# Reading a nanobody interface, substitution by substitution

The target is a cyanobacterial HicB-like antitoxin protein, or possibly one domain of it: MNYRYSLLIQWSEEDKLYLVTLPEFAQLAMQPCSYGHSYEEAIANAQEAIAGYLEYCQEEGLTPPSPSSVAA

The starting binder is a 118-residue nanobody: DVQLVESGGGLVQPGGSLRLSCVASGFPIDDYHTGWVRQAPGKGLEWVSEIFETGTTFYADSVKGRFAISRDNAKNTLYLQMNRLKPEDTAVYYCARGEDKNFPIKYAGQGTQVTVSS

Modelled complex:
């Protein structure tokens, strides 16, 4: 999937996991909202989470958050 | 069928404590991300706390240090210990579960009312 939402992936020494934060979705779910055992897994799980949040917005008639962009 | 049943709410004075329980049916509580959300009168949903299937916990800044999420896998029950309650904590509290990762609420219970008032 080629979403345009922000991902923050941070290593947690306490949990031995890469934690995933989706800043645009903080109103829909607590952040961090997912994790992975590698960068690749964390990215895959982040994309799955985004898909779930967008489906939830559609089902509830909510406007999904706009992706944050780097503007000139 | 997936069911979540909350209990333990009530009326309490400021500074008091309550322990909420959420009995889960239809899935093992430690296989999913679960958590607590609340809705104050006339307001939207606010996430309070979550626990990943790994046991990792997170809290909203407004409750950090006062609330503690936990679970008892043998009883298939999620708990929220709420200490030093404030009037701002007044809300209906829902136990919630997402899918395999911390997705938006897929399942939630009926809610339990917590009222913090003098």
């Amino acid at each position: 999937m080629n979403y345009r939402y922000s991902l923050l992936i941070q290593w947690s020494e306490e949990d031995k996991l890469y934690l995933v934060t989706l800043p645009e979705f903080a109103q829909l779910a607590m952040q961090p909202c997912s994790y992975g055992h590698s960068y690749e897994e964390a990215i895959a799980n982040a994309q799955e989470a985004i898909a779930g949040y967008l489906e939830y917005c559609q089902e509830e008639g909510l406007t999904p958050p706009s992706p944050s962009s780097v503007a000139a | 069928d997936v069911q979540l049943v909350e209990s333990g709410g009530g009326l309490v004075q400021p500074g008091g404590s309550l322990r909420l329980s959420c009995v889960a049916s239809g899935f093992p509580i430690d296989d999913y991300h679960t958590g607590w959300v609340r809705q104050a009168p006339g307001k939207g949903l606010e996430w309070v706390s979550e626990i990943f299937e790994t046991g990792t916990t997170f809290y909203a800044d407004s409750v950090k240090g006062r609330f503690a999420i936990s679970r008892d896998n043998a009883k298939n029950t999620l708990y929220l210990q709420m200490n030093r309650l404030k009037p701002e904590d007044t809300a209906v509290y829902y136990c919630a579960r997402g899918e395999d990762k911390n997705f938006p609420i897929k399942y939630a219970g009926q809610g339990t009312q917590v009222t913090v008032s003098s």

The site spans the target's Cys33–Tyr35 strand, a patch around Asp15, Leu17 and Leu19, the Ala29–Pro32 loop, and a helix bearing Glu48, Ala49, Tyr53 and Tyr56.

Every structure and binding effect here is a computer prediction, not a measurement. Each variant is built on the incumbent, the best design so far, and compared with it. Numbering is sequential along each chain rather than by an antibody scheme, and residues below are the binder's unless marked as the target's.

## F52Q, T56R and F103V

Q: Phe52 lies along target Cys33–Tyr35, Thr56 hydrogen-bonds to target Asp15, and Phe103 meets target Glu48 and Ala49. Do F52Q, T56R and F103V improve or worsen predicted binding?

A: They worsen it. No reliable pose emerges, so contacts cannot say why, though losing aromatic surface may contribute.

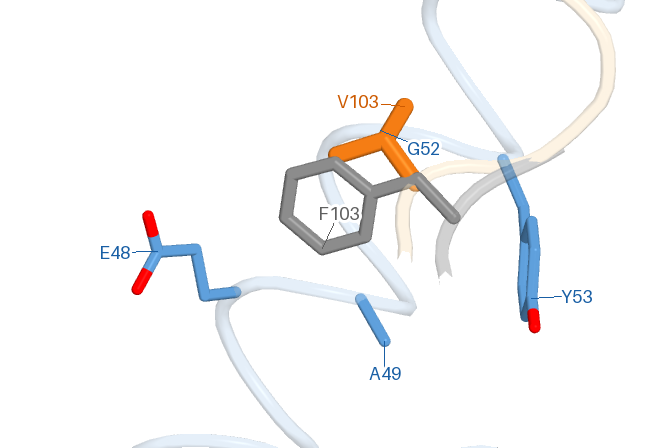
F103V near target Glu48, Ala49 and Tyr53, with the old side chain gray, the new one orange and target residues blue. Throughout, dashed lines are the polar contacts of just the one model drawn; the text follows the consensus of the predictions, so the two can differ.

## T54I, D100K and K101F

Q: Thr54 touches target Leu17 and Tyr35, Asp100 has no lasting partner, and Lys101 grazes target Tyr35. How does the T54I, D100K and K101F variant stack up against the incumbent?

A: Ahead in predicted binding, so all three carry forward. Ile54 keeps target Tyr35 and Phe101 meets target Glu48, although Phe103 leaves the helix and Trp47 loses its hydrogen bond to target Leu28. Added nonpolar surface may help, but no substitution can be credited alone.

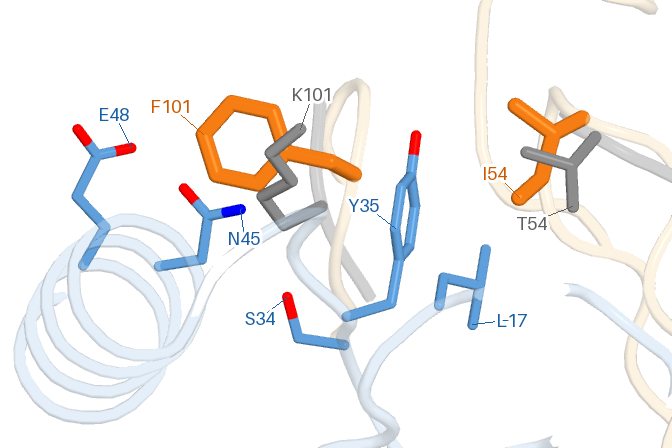
K101F and T54I beside target Leu17, Tyr35 and Glu48.

## H33F

Q: His33 only brushes target Cys33–Tyr35. Does H33F impair binding?

A: No, predicted binding is left about the same, and the incumbent stays. Phe33 settles against that strand, so more contact need not mean a better design.

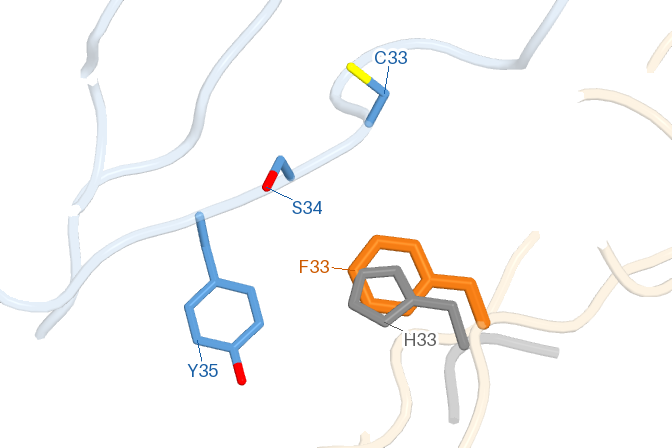
H33F beside target Cys33, Ser34 and Tyr35.

## F58D

Q: Phe58 rests on target Leu19 and Pro32. Is F58D expected to improve or worsen binding?

A: To worsen it. Asp58 touches target Met30 instead, and Trp47 regains its hydrogen bond to target Leu28. A short, charged side chain is probably poor cover for the nonpolar patch the ring vacates.

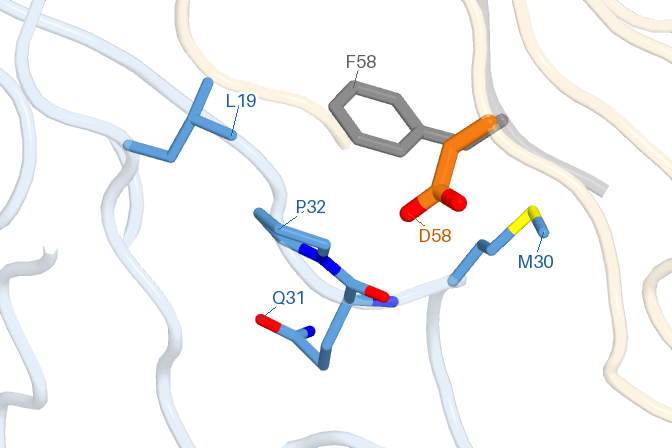
F58D among target Leu19, Met30 and Pro32.

## H33W and P104L

Q: His33 skims the target strand, while Pro104 sits against target Tyr53 and Tyr56. Where does a variant with H33W and P104L stand against the incumbent?

A: Behind it in modelled binding. Leu104 adds target Leu28, and Trp33 covers the strand while Phe52 loses target Cys33 and Ser34. The bulky indole may crowd Phe52, though the two substitutions are not separated here.

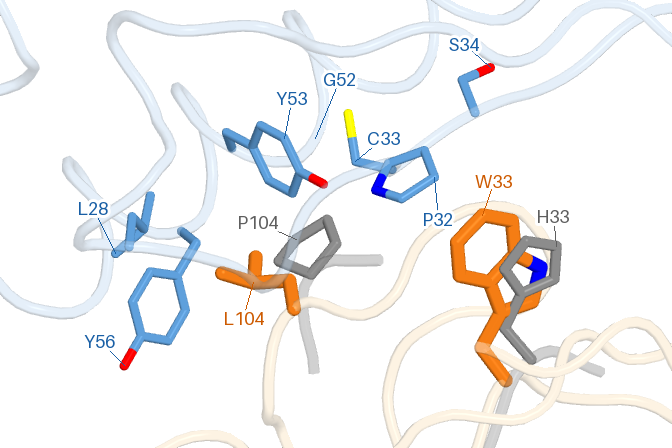
P104L and H33W with target Leu28, Cys33, Ser34, Tyr53 and Tyr56.

## P104M

Q: Again Pro104 starts against target Tyr53 and Tyr56. Does P104M impair binding?

A: No, computed binding is roughly level, and proline stays. Met104 keeps both tyrosines and reaches target Leu28, but ordering a flexible chain may offset that gain.

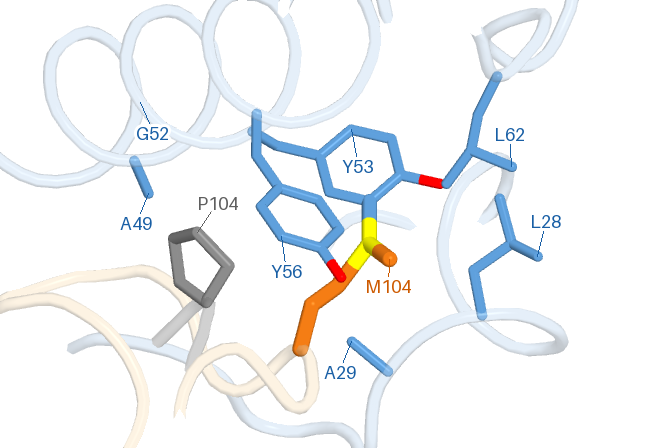
P104M near target Leu28, Tyr53 and Tyr56.

## F52M, I54F and P104I

Q: Phe52 covers the target strand, Ile54 touches target Tyr35, and Pro104 meets target Tyr53 and Tyr56. Do F52M, I54F and P104I help or hurt?

A: They hurt predicted binding. Phe54 adds target Asp15 and Leu17, and Ile104 adds target Gly52, but Met52 abandons the strand for target Leu19. That loss plausibly outweighs the additions.

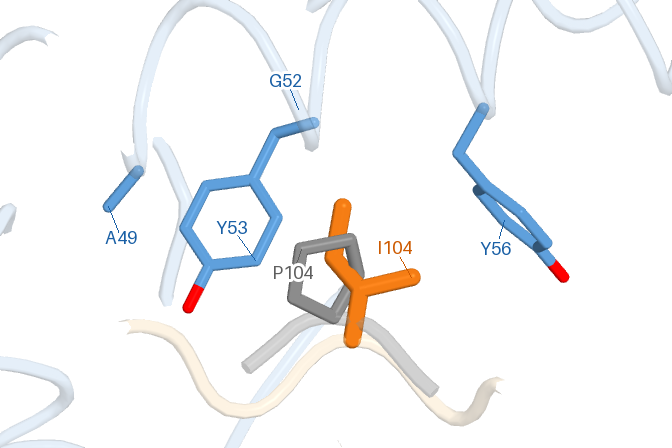
P104I beside target Gly52, Tyr53 and Tyr56.

## T56I and N102F

Q: Thr56 hydrogen-bonds to target Asp15, and Asn102 touches target Cys33. How does the T56I and N102F variant compare with the incumbent?

A: It is predicted to come out ahead, and both are kept. Ile56 gives up the hydrogen bond and lies against target Asp15 and Leu17, while Phe102 meets target Ala49 and Gly52. Those small helix residues probably leave room for a ring, though either substitution could supply the gain.

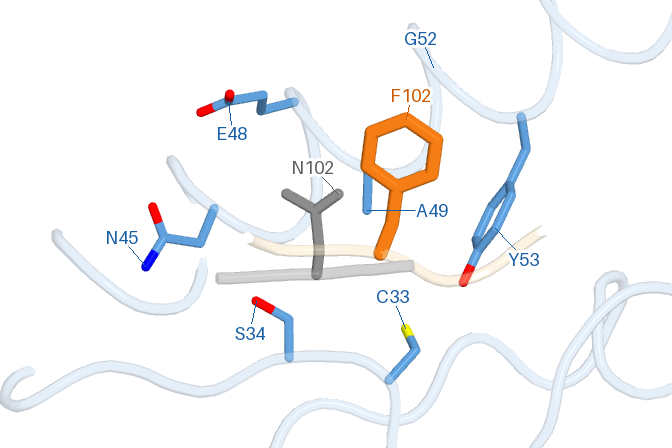
N102F near target Cys33, Ala49 and Gly52.

## F52Y

Q: Phe52 lies on target Cys33–Tyr35, and F52Y adds only a hydroxyl. Does it impair binding?

A: Yes, predicted binding is severely impaired. Tyr52 keeps the strand and even hydrogen-bonds to the backbone of target Pro32, Cys33 and Ser34, so the contacts do not explain the drop. Perhaps stripping water from the hydroxyl and fitting it in costs more than those bonds repay.

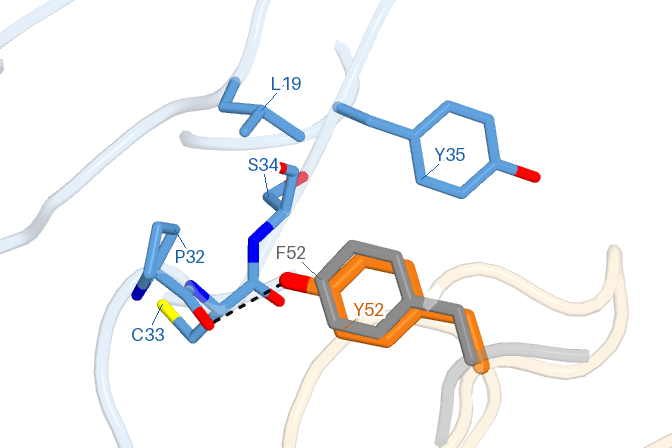
F52Y against target Pro32, Cys33, Ser34 and Tyr35.

## H33I and I56F

Q: His33 now touches target Cys33, and Ile56 meets target Asp15 and Leu17. Do H33I and I56F improve or worsen modelled binding?

A: They worsen it greatly. Ile33 finds no steady partner, Phe56 gains no new one, and Glu53 stops resting against target Tyr35. A branched residue at 33 may fit less well than a flat ring, or Phe56 may be too bulky.

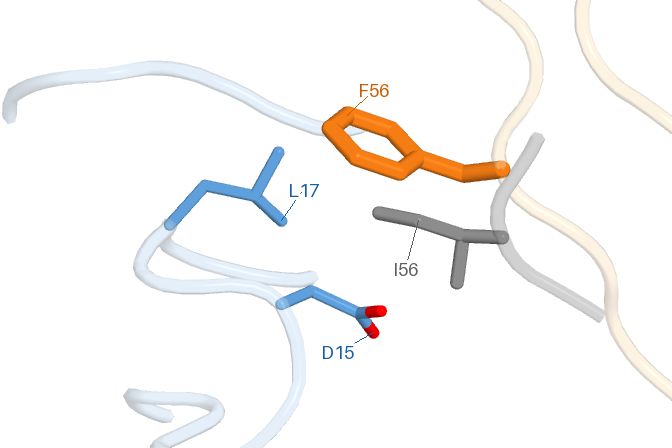
I56F beside target Asp15 and Leu17.

## P104F

Q: Pro104 still leans on target Tyr53 and Tyr56. How does the P104F variant stack up?

A: Ahead in predicted binding, making it the incumbent. Phe104 keeps both tyrosines and adds target Ala29, while Phe102 gains target Leu22, Phe25 and Ala29. A rigid ring may suit these tyrosines better than methionine does, and removing proline may let the loop seat Phe102 more deeply.

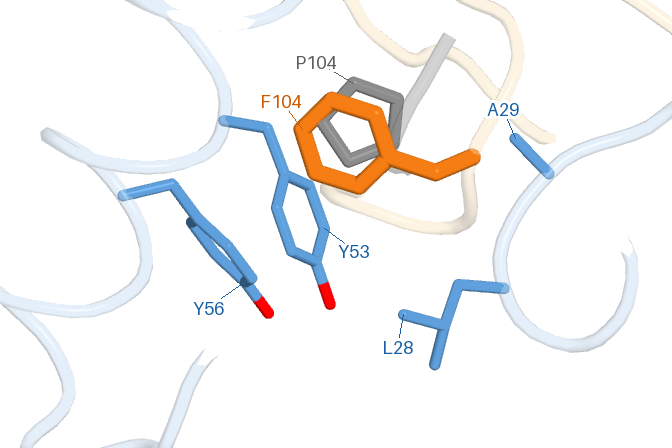
P104F among target Ala29, Tyr53 and Tyr56.

## I54L and F103Y

Q: Ile54 touches target Tyr35, while Phe103 now rests on target Met30, their backbones hydrogen-bonded. Do I54L and F103Y impair binding?

A: Yes, computed binding falls. Leu54 keeps its partner, but Tyr103 loses the backbone bond and only grazes the target loop, and Phe104 loses target Ala29. This suggests a disturbed binder loop, without clearing I54L.

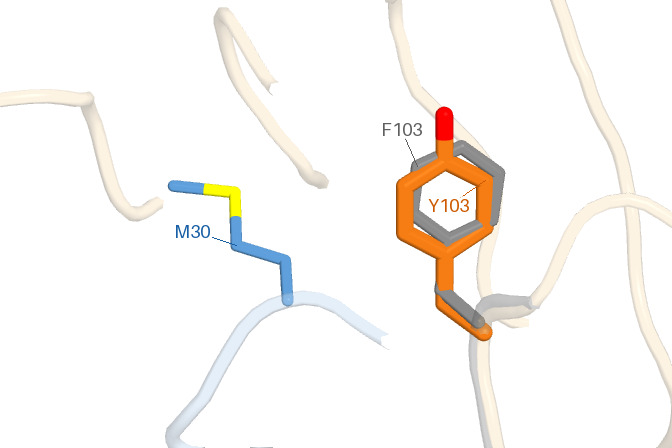
F103Y beside target Met30.

## F52Y and F103I

Q: Phe52 spans target Pro32–Tyr35, and Phe103 holds target Met30. Do F52Y and F103I improve or worsen predicted binding?

A: They worsen it sharply. Tyr52 again bonds to the target backbone, Ile103 lets go of target Met30, and Phe101, Phe102 and Phe104 all shed contact. Given its earlier showing alone, F52Y may account for much of the damage.

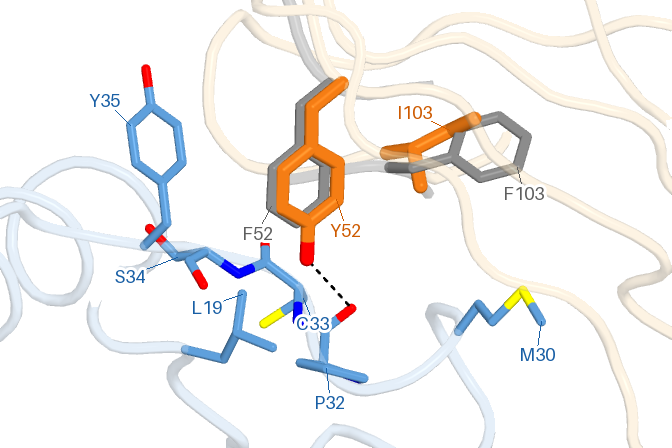
F52Y and F103I with target Met30 and Pro32–Tyr35.

## F52L, F58M and F104R

Q: Phe52 covers target Pro32–Tyr35, Phe58 meets target Leu19 and Pro32, and Phe104 touches target Ala29, Tyr53 and Tyr56. Where do F52L, F58M and F104R leave the variant?

A: Far behind the incumbent in modelled binding. Leu52 retains only target Tyr35, and Met58 only target Pro32. Arg104 keeps target Tyr56 and forms a salt bridge with target Glu59, which apparently cannot replace so much aromatic packing.

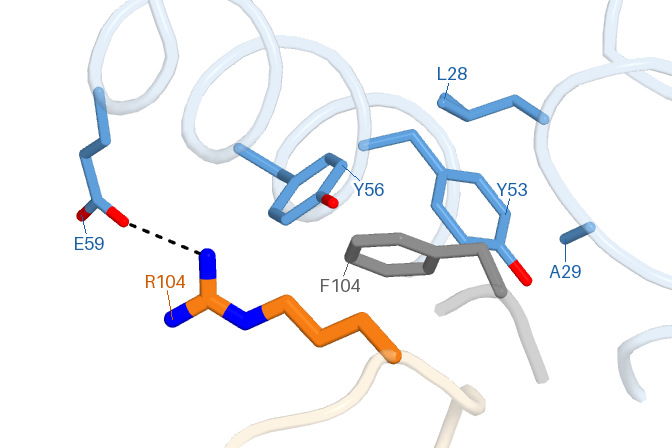
F104R near target Ala29, Tyr53, Tyr56 and Glu59.

## F101R

Q: Phe101 now contacts target Tyr35, Asn45, Glu48 and Ala49. Does F101R impair binding?

A: No, it improves predicted binding and carries forward. Arg101 exchanges that packing for a hydrogen bond to target Tyr35, which the original lysine only grazes. Arginine's reach and hydrogen-bonding tip may suit this partly polar patch, although no salt bridge to target Glu48 appears.

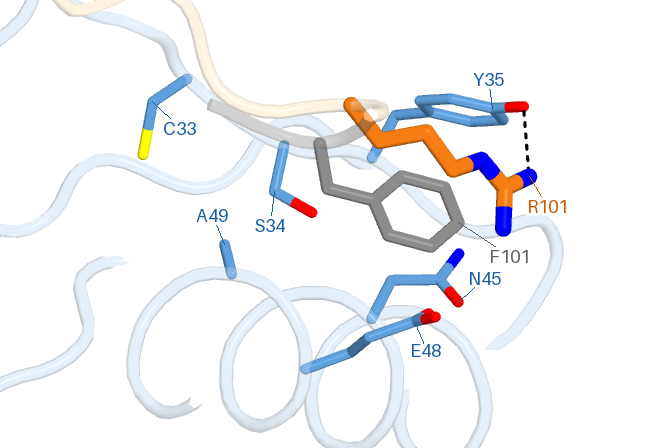
F101R beside target Tyr35, Asn45 and Glu48.

## F52Y and F102T

Q: Phe52 lies on target Pro32–Tyr35, and Phe102 nestles among target Leu22, Phe25, Ala29, Cys33, Ala49 and Tyr53. Do F52Y and F102T help or hurt?

A: They hurt computed binding badly. Tyr52 and Thr102 hydrogen-bond to the target backbone at Cys33 and Ala49 respectively, but Thr102 vacates most of the pocket, and His33 and Glu53 lose their hydrogen bonds. Emptying the pocket is probably costly, yet F52Y obscures how much.

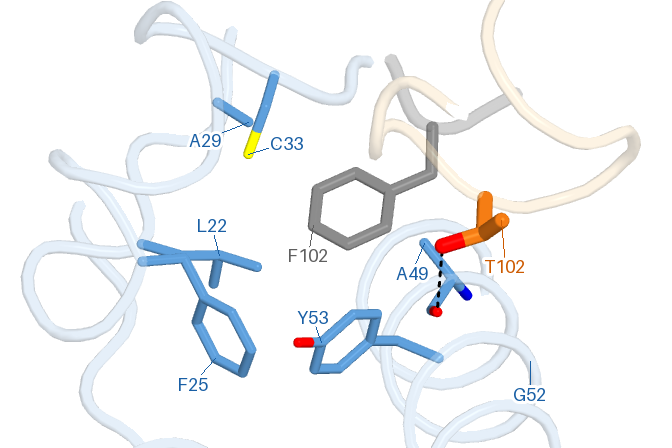
F102T among target Leu22, Phe25, Ala49 and Tyr53.

## F104V

Q: Phe104 touches target Ala29, Tyr53 and Tyr56. How does the F104V variant fare against the incumbent?

A: It falls behind in predicted binding. Val104 keeps the tyrosines but not target Ala29, and Phe102 loses target Leu22 and Phe25, despite new backbone hydrogen bonds involving Arg101 and Phe103. The ring at 104 seems to help seat Phe102.

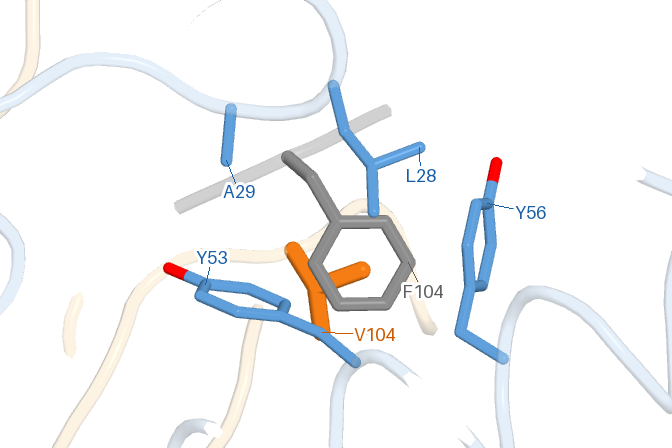
F104V near target Ala29, Tyr53 and Tyr56.

## What this target wants from a binder

The best design carries T54I, T56I, D100K, K101R (by way of phenylalanine), N102F and P104F. It is predicted to bind far better than the start, with a confidently modelled interface.

Its sequence is: DVQLVESGGGLVQPGGSLRLSCVASGFPIDDYHTGWVRQAPGKGLEWVSEIFEIGITFYADSVKGRFAISRDNAKNTLYLQMNRLKPEDTAVYYCARGEKRFFFIKYAGQGTQVTVSS

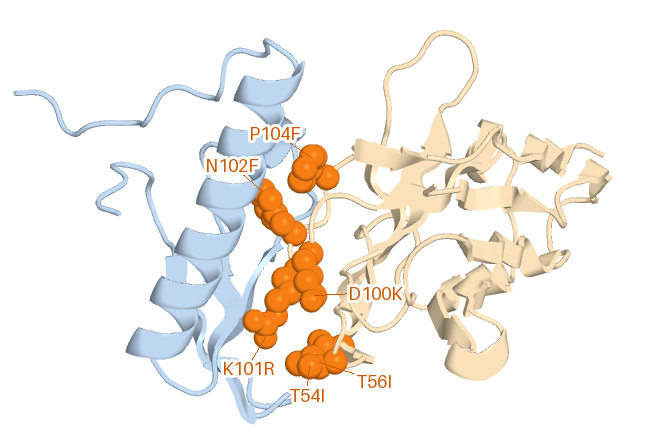
The whole final complex, with the target pale blue, the binder pale orange and side chains that differ from the start as orange spheres.

The predictions favor phenylalanine on the target's nonpolar surfaces: Phe52 on the Cys33–Tyr35 strand, Phe58 over target Leu19 and Pro32, Phe102 in the pocket by target Leu22 and Phe25, and Phe104 against target Tyr53 and Tyr56. Phe103, Trp47 and Glu50 gather around target Met30, while Ile54 and Ile56 add aliphatic cover, though neither isoleucine is tested alone.

Around that core, the favored design places polar side chains where they can hydrogen-bond: Arg101 and Glu53 to target Tyr35, and His33 to the backbone of target Cys33.

The predictions argue most firmly against tyrosine at 52, and also against aspartate at 58 and shrinking Phe104 to valine. Replacing Phe103 fares poorly too, but only ever alongside other substitutions. Above all, they favor keeping the aromatic core seated, and disfavor disturbing it for the sake of an extra hydrogen bond or salt bridge.